# Designing a nanobody against a YidB family protein

The target was a YidB family protein from an unclassified Synechococcus: MDLLNSLIGGVVSAVAGDKAPALNQFIESNGGVNGLSEKFRSGGMAETFSSWVSTGDNAAITAQQVQAVMGNAQVQEMARKMGVDPAMASDFIAKALPQVIDQLTPQGKLN

The starting nanobody, numbered sequentially rather than by an antibody scheme: QVQLVESGGGLVQAGGTLKLSCAASGSISSLSYVAWYRQAPGKQRELVASIFNGRYIRYADSVKGRFTISKDNAENTLYLRMNSLKPEDTAVYYCKAKKLEGYATKAYWGQGTQVTVSS

This is the structural model for those sequences.
């Protein structure tokens, strides 16, 4: 069953438009919503990620925080797929990822 | 700033139809997300239907095929048409919107409108 990939595809297209393939692959390569949750916990940003999951306000994240949590390799690969420099890729993820996580968790919880 | 006001709730017999309205103050075209949630007594608030970025529509499995969400941008109003109502649909129905403000997102909720479906 690939329900997670189906949900991600629809939501990512609505957020990212023509950048959707790059963002979709970024999310999938990091283990989807649950894998990303683990990365943000490990990076000390569990509360920020939890705000995106909850049904309330979404906290902002900076491009620098994205790079710190995801690491240089992930950001550089995203930048390559988008055709932009790593700073622009990090900024795009900072804007798009909270919206995607929010839409994938409409009930305010993971799974 | 967004304010949401629900209307159209009430008492209806099973099998009946209701149409809920949610009037938004402000520009609903600037909202990234609009939705209907519901909460029955003693239960968690749950998503019923949503429109994301004006085009991605989702329904809860329990209402799919019976409920229709729509938005009228000229009137800044979100609708939920509820057909084939069941007693299990009894709940307070809440309108929700989210607005992207920089890199943060603000959530707005209405006060709710009661829907009661009698058998």
């Amino acid at each position: 069953m690939d329900l997670l990939n189906s949900l991600i595809g629809g939501v990512v297209s609505a957020v990212a438009g023509d950048k959707a393939p790059a963002l979709n692959q970024f999310i999938e390569s990091n283990g989807g919503v649950n894998g990303l949750s683990e990365k943000f916990r490990s990076g000390g940003m569990a509360e920020t990620f939890s705000s995106w999951v909850s049904t309330g306000d979404n906290a902002a994240i900076t491009a620098q925080q994205v790079q710190a949590v995801m690491g240089n390799a992930q950001v550089q690969e995203m930048a390559r797929k988008m055709g932009v420099d790593p700073a622009m890729a990090s900024d795009f993820i900072a804007k798009a990822l909270p919206q995607v996580i929010d839409q994938l968790t409409p009930q305010g919880k993971l799974n | 700033q967004v304010q949401l006001v629900e209307s159209g709730g009430g008492l209806v017999q099973a099998g009946g139809t209701l149409k809920l309205s949610c009037a938004a103050s402000g520009s609903i075209s600037s909202l990234s997300y609009v939705a209907w949630y519901r909460q029955a007594p003693g239960k968690q608030r749950e998503l019923v239907a949503s429109i994301f970025n004006g085009r991605y529509i989702r329904y809860a499995d329990s209402v799919k095929g019976r409920f229709t969400i729509s938005k009228d941008n000229a009137e800044n109003t979100l609708y939920l048409r509820m057909n084939s109502l069941k007693p299990e649909d009894t709940a307070v129905y809440y309108c929700k919107a989210k607005k992207l403000e920089g890199y943060a997102t603000k959530a707005y909720w209405g006060q709710g409108t009661q829907v009661t479906v009698s058998s």

All structures and binding effects described here were predicted by computation, and none was measured.

## Around the target's Gln103 and Asn58

Round 1 made the swap Y33E in CDR1. All told, the variant was predicted to bind the target more strongly, and it became the working design. Tyr33 had rested against the target's helical Gln103. Glutamate hydrogen-bonded to that residue instead, as did the binder's Arg58, although the binder's Lys98 lost its bond to the target's Asn58. A smaller side chain may have suited this polar spot, even with a negative charge close to the target's Asp102.

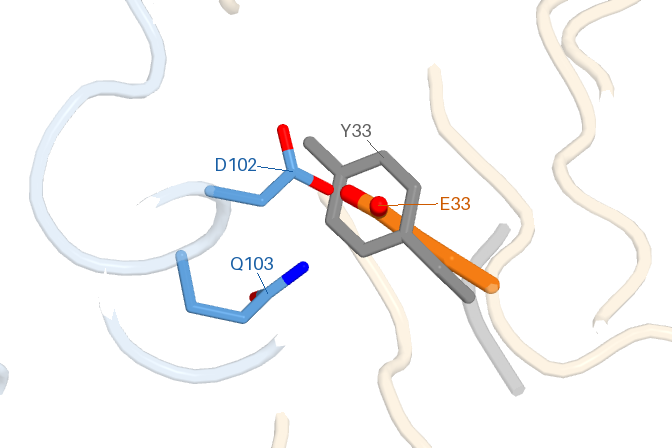
Y33E beside the target's Asp102 and Gln103, with the old side chain gray, the new one orange and target residues blue. Each close-up shows one of several predicted models, with close polar atoms joined by dashes; some don't hold up in repeat predictions, and the text doesn't count them.

Round 2 tried T105S in CDR3. The predicted affinity exceeded that of the working design, and the swap was kept. Both residues formed a backbone-to-backbone hydrogen bond with Asn58, in a target loop. Where threonine had simply leaned on Asn58, serine added a side-chain hydrogen bond, and the binder's Lys98 regained its own. Dropping threonine's methyl group probably let the hydroxyl settle into a better position.

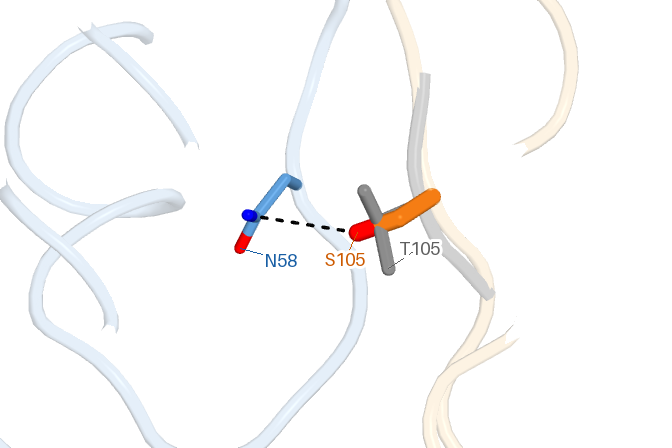
T105S with the target's Asn58.

## The N-terminal helix and Gln99

Round 3 tested Y56F in CDR2. In the prediction it looked like a wash, and it was not adopted. Tyrosine had covered Gly10, Val11 and Ala14 on the target's N-terminal helix, and phenylalanine covered these and Leu7 as well. The hydroxyl appeared dispensable on this nonpolar surface.

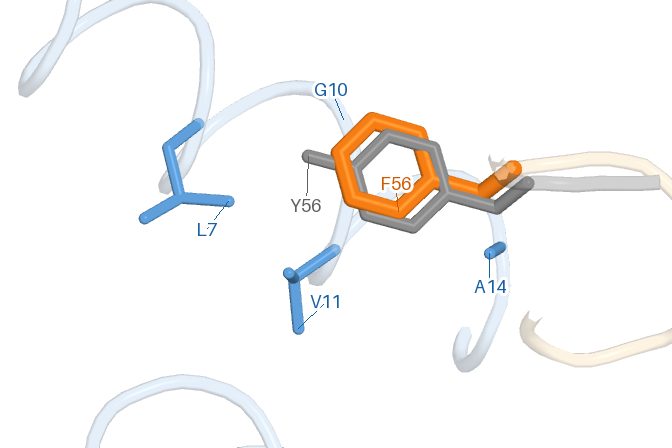
Y56F with the target's Leu7, Gly10, Val11 and Ala14.

Round 4 introduced L100I in CDR3. With this swap, affinity was expected to hold steady, so Leu100 stayed. Both isomers lay against the target's helical Gln99, which suggested that the branch point mattered little in a side chain of this size.

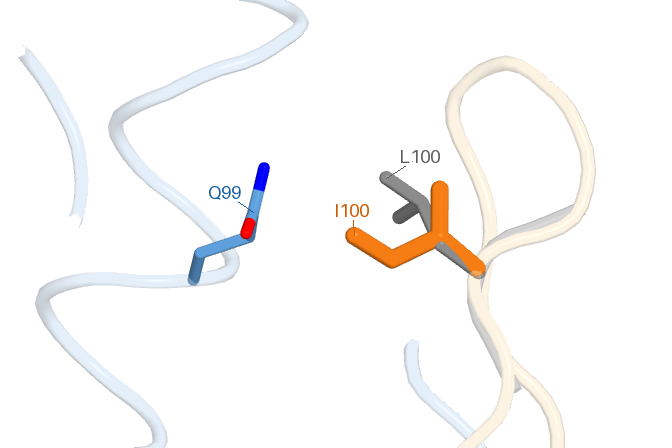
L100I with the target's Gln99.

## Binder positions 105 and 33

Round 5 tried S105Y. The thing to know is that it greatly weakened the predicted interaction, and it was discarded. Tyrosine kept the backbone bond to the target's Asn58 and reached over to hydrogen-bond with Gln99, but it gave up serine's side-chain bond. The binder's Leu100 also left Gln99, and its Tyr103 lost a hydrogen bond to the target's Asp91. The ring seemed to win its new contact by unsettling the rest of CDR3.

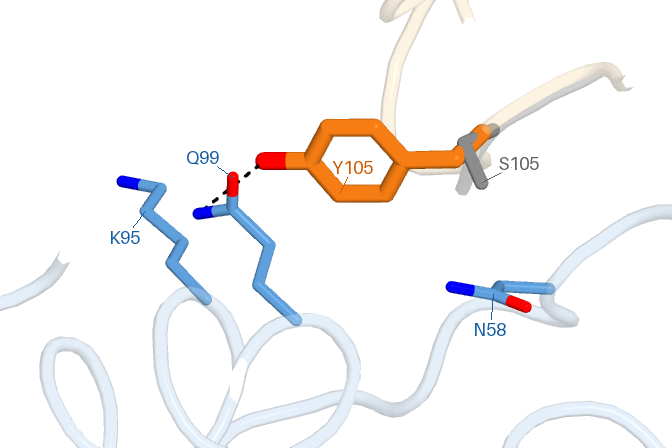
S105Y with the target's Asn58, Lys95 and Gln99.

Round 6 made the swap E33S. Overall, the variant was predicted to bind no differently, and Glu33 remained. Serine only grazed the target's Gln103, so the hydrogen bond disappeared, but so did the like charge near Asp102. The loss and the relief may have cancelled.

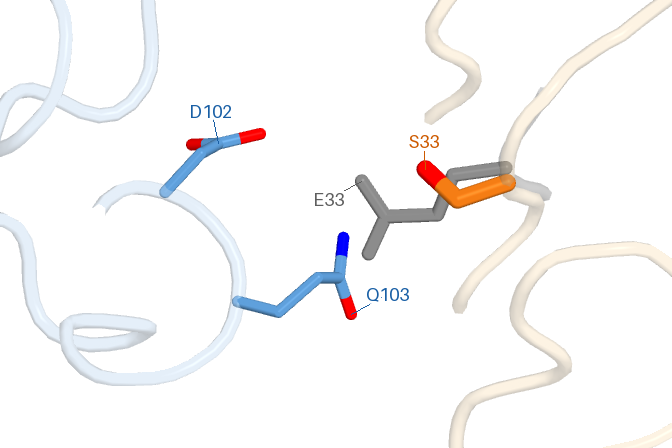
E33S with the target's Asp102 and Gln103.

Round 7 tested S105N. Its computed affinity trailed far behind that of the working design, which kept its serine. Asparagine held the backbone bond and touched the target's Asn58, but made no side-chain hydrogen bond to it. The binder's Ala104 and Lys96 also lost their packing against the target's Ala60 and Thr55, respectively. Polarity alone was apparently not enough without serine's compact geometry.

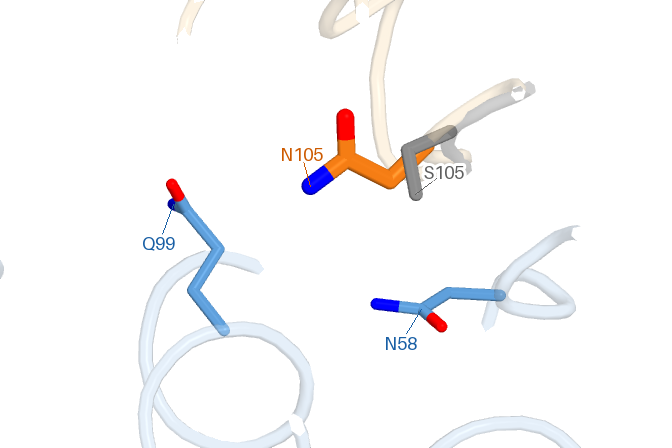
S105N with the target's Asn58 and Gln99.

## Across the CDR loops

Round 8 combined Y56R+K98Q+Y103R. In the prediction this looked like a large step backward, and none of the swaps was kept. Arg56 lay on the same helix residues as tyrosine had, bringing charge to a nonpolar patch. Gln98 still bonded to the backbone of the target's Gly56, but lacked lysine's salt bridge to Asp102 and hydrogen bond to Asn58.

The binder's Tyr103 had lain along the target's Asp91, Ala94 and Lys95, hydrogen-bonding to Asp91. Arginine there formed a salt bridge with Asp91 and bonded to the backbone of the target's Ile61. Those attractive contacts did not rescue the combination, and the blame could not be assigned to any one swap.

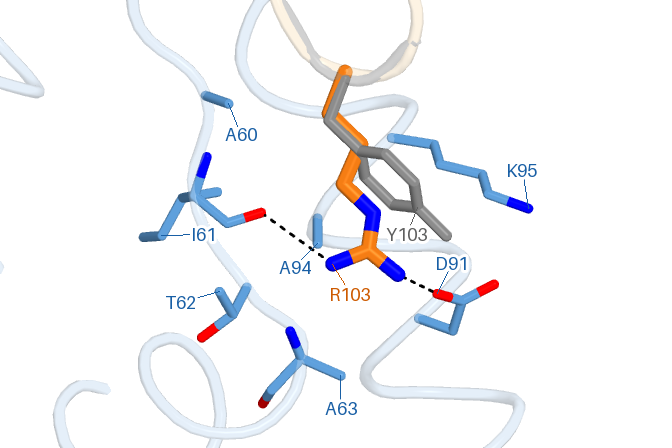
Y103R with nearby target residues, including Ala60, Ile61, Asp91, Ala94 and Lys95.

Round 9 tried E33A. Affinity was expected to stay level with alanine in place, and the working design was unchanged. Alanine scarcely reached the target's Gln103 and carried no charge to oppose Asp102. Since glutamate, serine and alanine fared alike, the gain in round 1 probably came more from removing tyrosine than from adding a hydrogen bond.

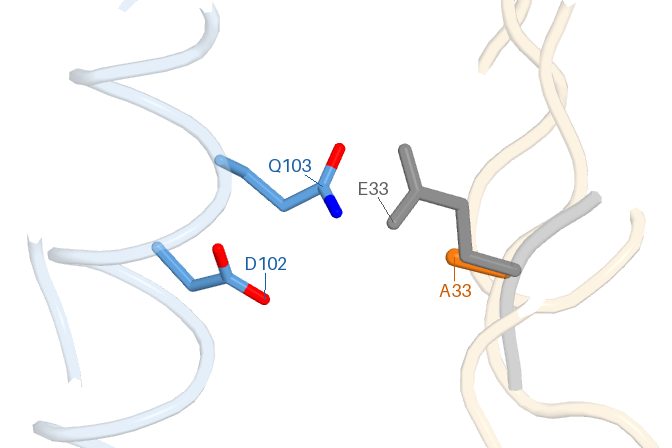
E33A with the target's Asp102 and Gln103.

Round 10 joined E33S+F52L+Y56F. Together they strengthened the predicted interaction, and all were carried forward. This time Ser33 hydrogen-bonded to the target's Gln103, without glutamate's charge. In CDR2, Phe52 had touched the target's Ala14, Val15 and Gln103, and leucine exchanged Val15 for Val11. Phe56 lay over the target's Leu7, Gly10 and Val11, while the binder's Arg55 and Arg58 gained contact with the target's Ala14 and Pro106, respectively.

CDR2 may have fitted the helix better as a result. E33S and Y56F had each been neutral alone, but F52L was never tried by itself, so the gain could have come from that swap or from the combination.

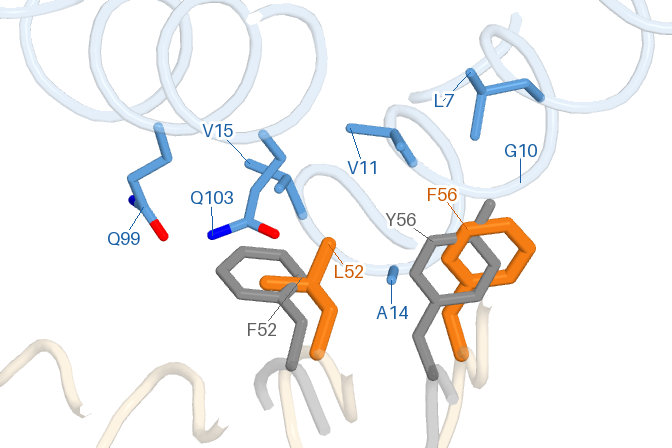
F52L and Y56F with nearby target residues, including Leu7, Gly10, Val11, Ala14, Val15 and Gln103.

Round 11 tested N53V+Y103D+A107N. On the whole, the variant was predicted to bind far more weakly, and it was dropped. Asn53 had hydrogen-bonded to the backbone of the target's Ala14, Tyr103 had spanned the target's Ala60, Asp91, Ala94 and Lys95, and Ala107 had sat against its Gly56 and Asp57. The variant could not be placed reliably on the target, so its contacts were unknown. Valine has no side-chain hydrogen-bond donor, and aspartate might repel Asp91, but these remained conjectures.

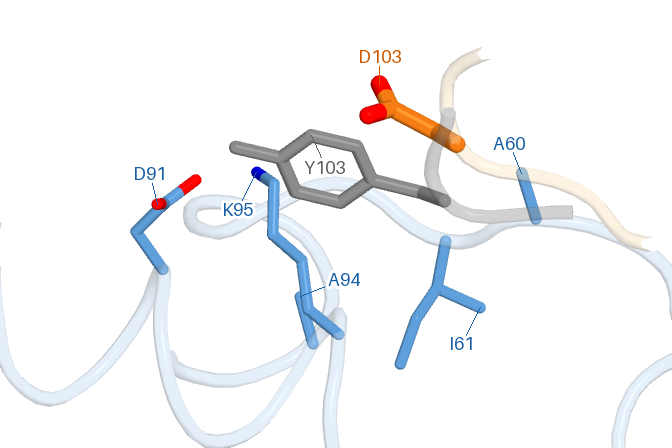
Y103D with the target's Ala60, Ile61, Asp91, Ala94 and Lys95.

## The Asn58 loop and neighboring helices

Round 12 introduced A104L in CDR3. The modelled affinity fell short of the working design's, so Ala104 stayed. Alanine had nestled against the target's Ala60, whereas leucine only brushed Asn58, Ala59 and Ala60. The binder's Ser105 lost its side-chain bond to Asn58, and its Leu100 lost contact with the target's Gln99. The extra bulk probably kept CDR3 from seating closely.

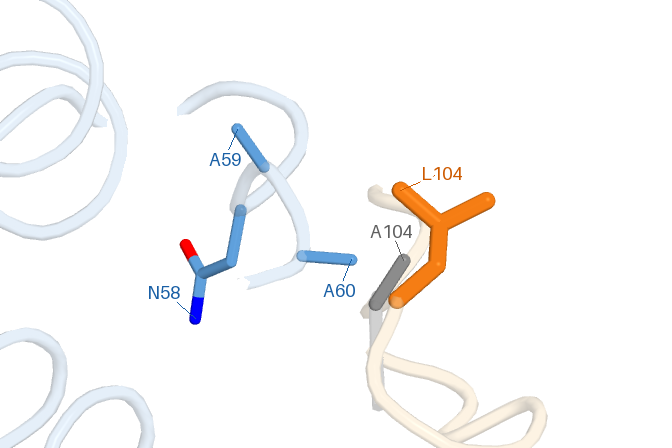
A104L with the target's Asn58, Ala59 and Ala60.

Round 13 combined Y103E+S105R+A107N. By the prediction, it was a step backward, and it was set aside. Glu103 kept only a faint contact with the target's Ala60, abandoning the helix that tyrosine had covered. Arg105 reached the target's Gln99 and kept the backbone bond to Asn58, but not the side-chain bond. Asn107 preserved alanine's contacts and bonded to the backbone of the target's Thr55, while the binder's Lys96 lost its bond to that backbone. Several of these changes could have contributed.

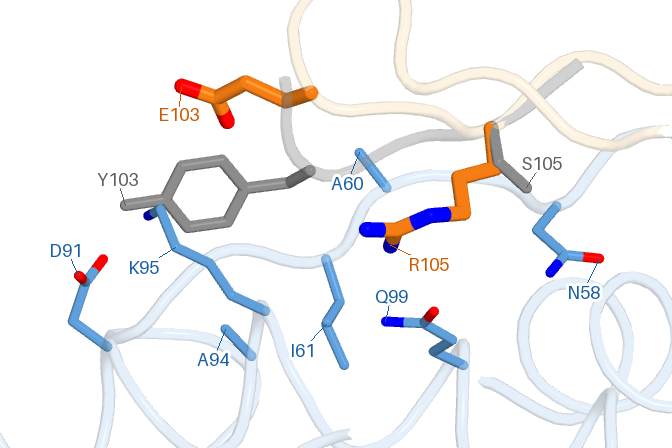
Y103E and S105R with nearby target residues, including Asn58, Ala60, Asp91, Lys95 and Gln99.

Round 14 tried L52T. With threonine there, affinity was predicted to hold about steady, and Leu52 was retained. Threonine lost leucine's contact with the target's Val11, still touched Ala14 and Gln103, and added a hydrogen bond to Gln103. At this border between nonpolar and polar surfaces, one kind of contact seemed able to replace the other.

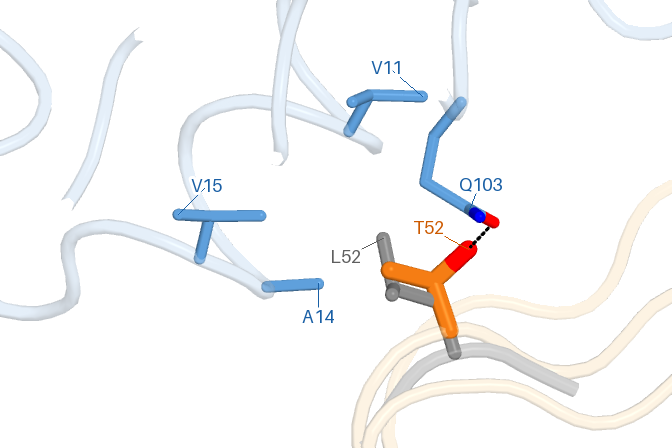
L52T with the target's Val11, Ala14, Val15 and Gln103.

Round 15 tested S105Q. What mattered was that it weakened the predicted interaction, so it was not kept. Like threonine, tyrosine and asparagine, glutamine lay against the target's Asn58 and held the backbone bond without a side-chain bond to that residue. No other contacts changed, which supported the inference that serine's hydroxyl was itself valuable.

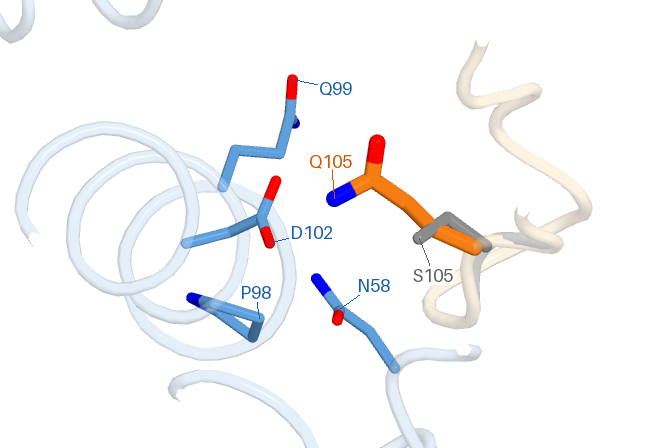
S105Q with the target's Asn58, Pro98, Gln99 and Asp102.

Round 16 made the swap L100F. All told, the variant was predicted to bind more weakly, and Leu100 remained. Phenylalanine met the target's Gln99 just as leucine had. The binder's Arg58 left the target's Pro106, but its Ser105 and Trp109 gained contacts, so the contacts offered no clear explanation. The ring may simply have been too bulky.

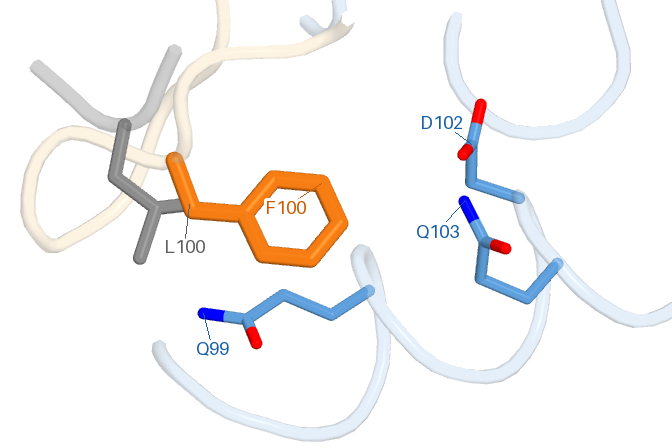
L100F with the target's Gln99, Asp102 and Gln103.

## The interface as a whole

The best design was the one from round 10, which differed from the start by Y33S+F52L+Y56F+T105S. It was predicted to bind far better than the starting nanobody, and its interface was modelled with confidence.

Its sequence was: QVQLVESGGGLVQAGGTLKLSCAASGSISSLSSVAWYRQAPGKQRELVASILNGRFIRYADSVKGRFTISKDNAENTLYLRMNSLKPEDTAVYYCKAKKLEGYASKAYWGQGTQVTVSS

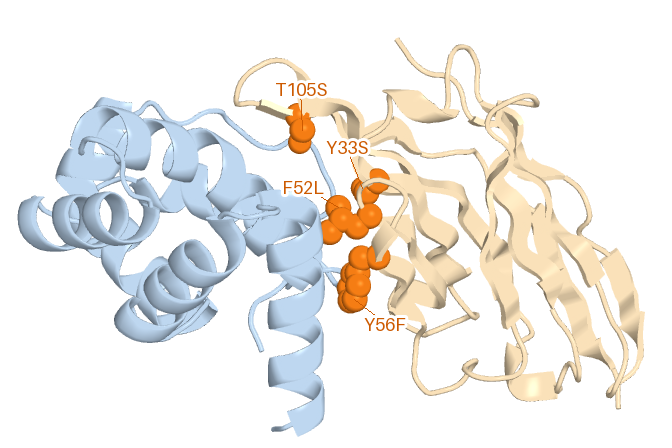
The final complex, with the target pale blue, the binder pale orange and the side chains that differ from the start shown as orange spheres.

The predictions favored a CDR3 that lay close along the target's loop from Thr55 to Ala60. The clearest preferences were for small residues: serine at binder position 105, bonding to the target's Asn58 through both backbone and side chain, and alanine at 104. The binder's Lys96 and Ala107 bonded to the same loop, and its Lys106 paired with the target's Asp57. The binder's Lys98 formed a salt bridge with the target's Asp102, and its Tyr103 covered the helix around Asp91. Both seemed worth preserving, although they were only replaced in combinations.

Against the target's N-terminal helix, the predictions supported an aromatic ring at binder position 56 and leucine or threonine at 52, with Asn53 and Arg55 bonding to the backbone of the target's Ala14. Position 33 did best with something smaller than tyrosine, and position 100 with leucine or isoleucine. The binder's Arg58 and its framework residues Tyr37, Gln44 and Leu47 completed the interface along the target's Gln103, Pro106 and Lys109.

The predictions argued against anything larger than serine at binder position 105, leucine at 104 and phenylalanine at 100. With less certainty, they also disfavored trading the binder's Tyr103 for a charged residue. A new contact was of little use when it came at the expense of CDR3's existing fit.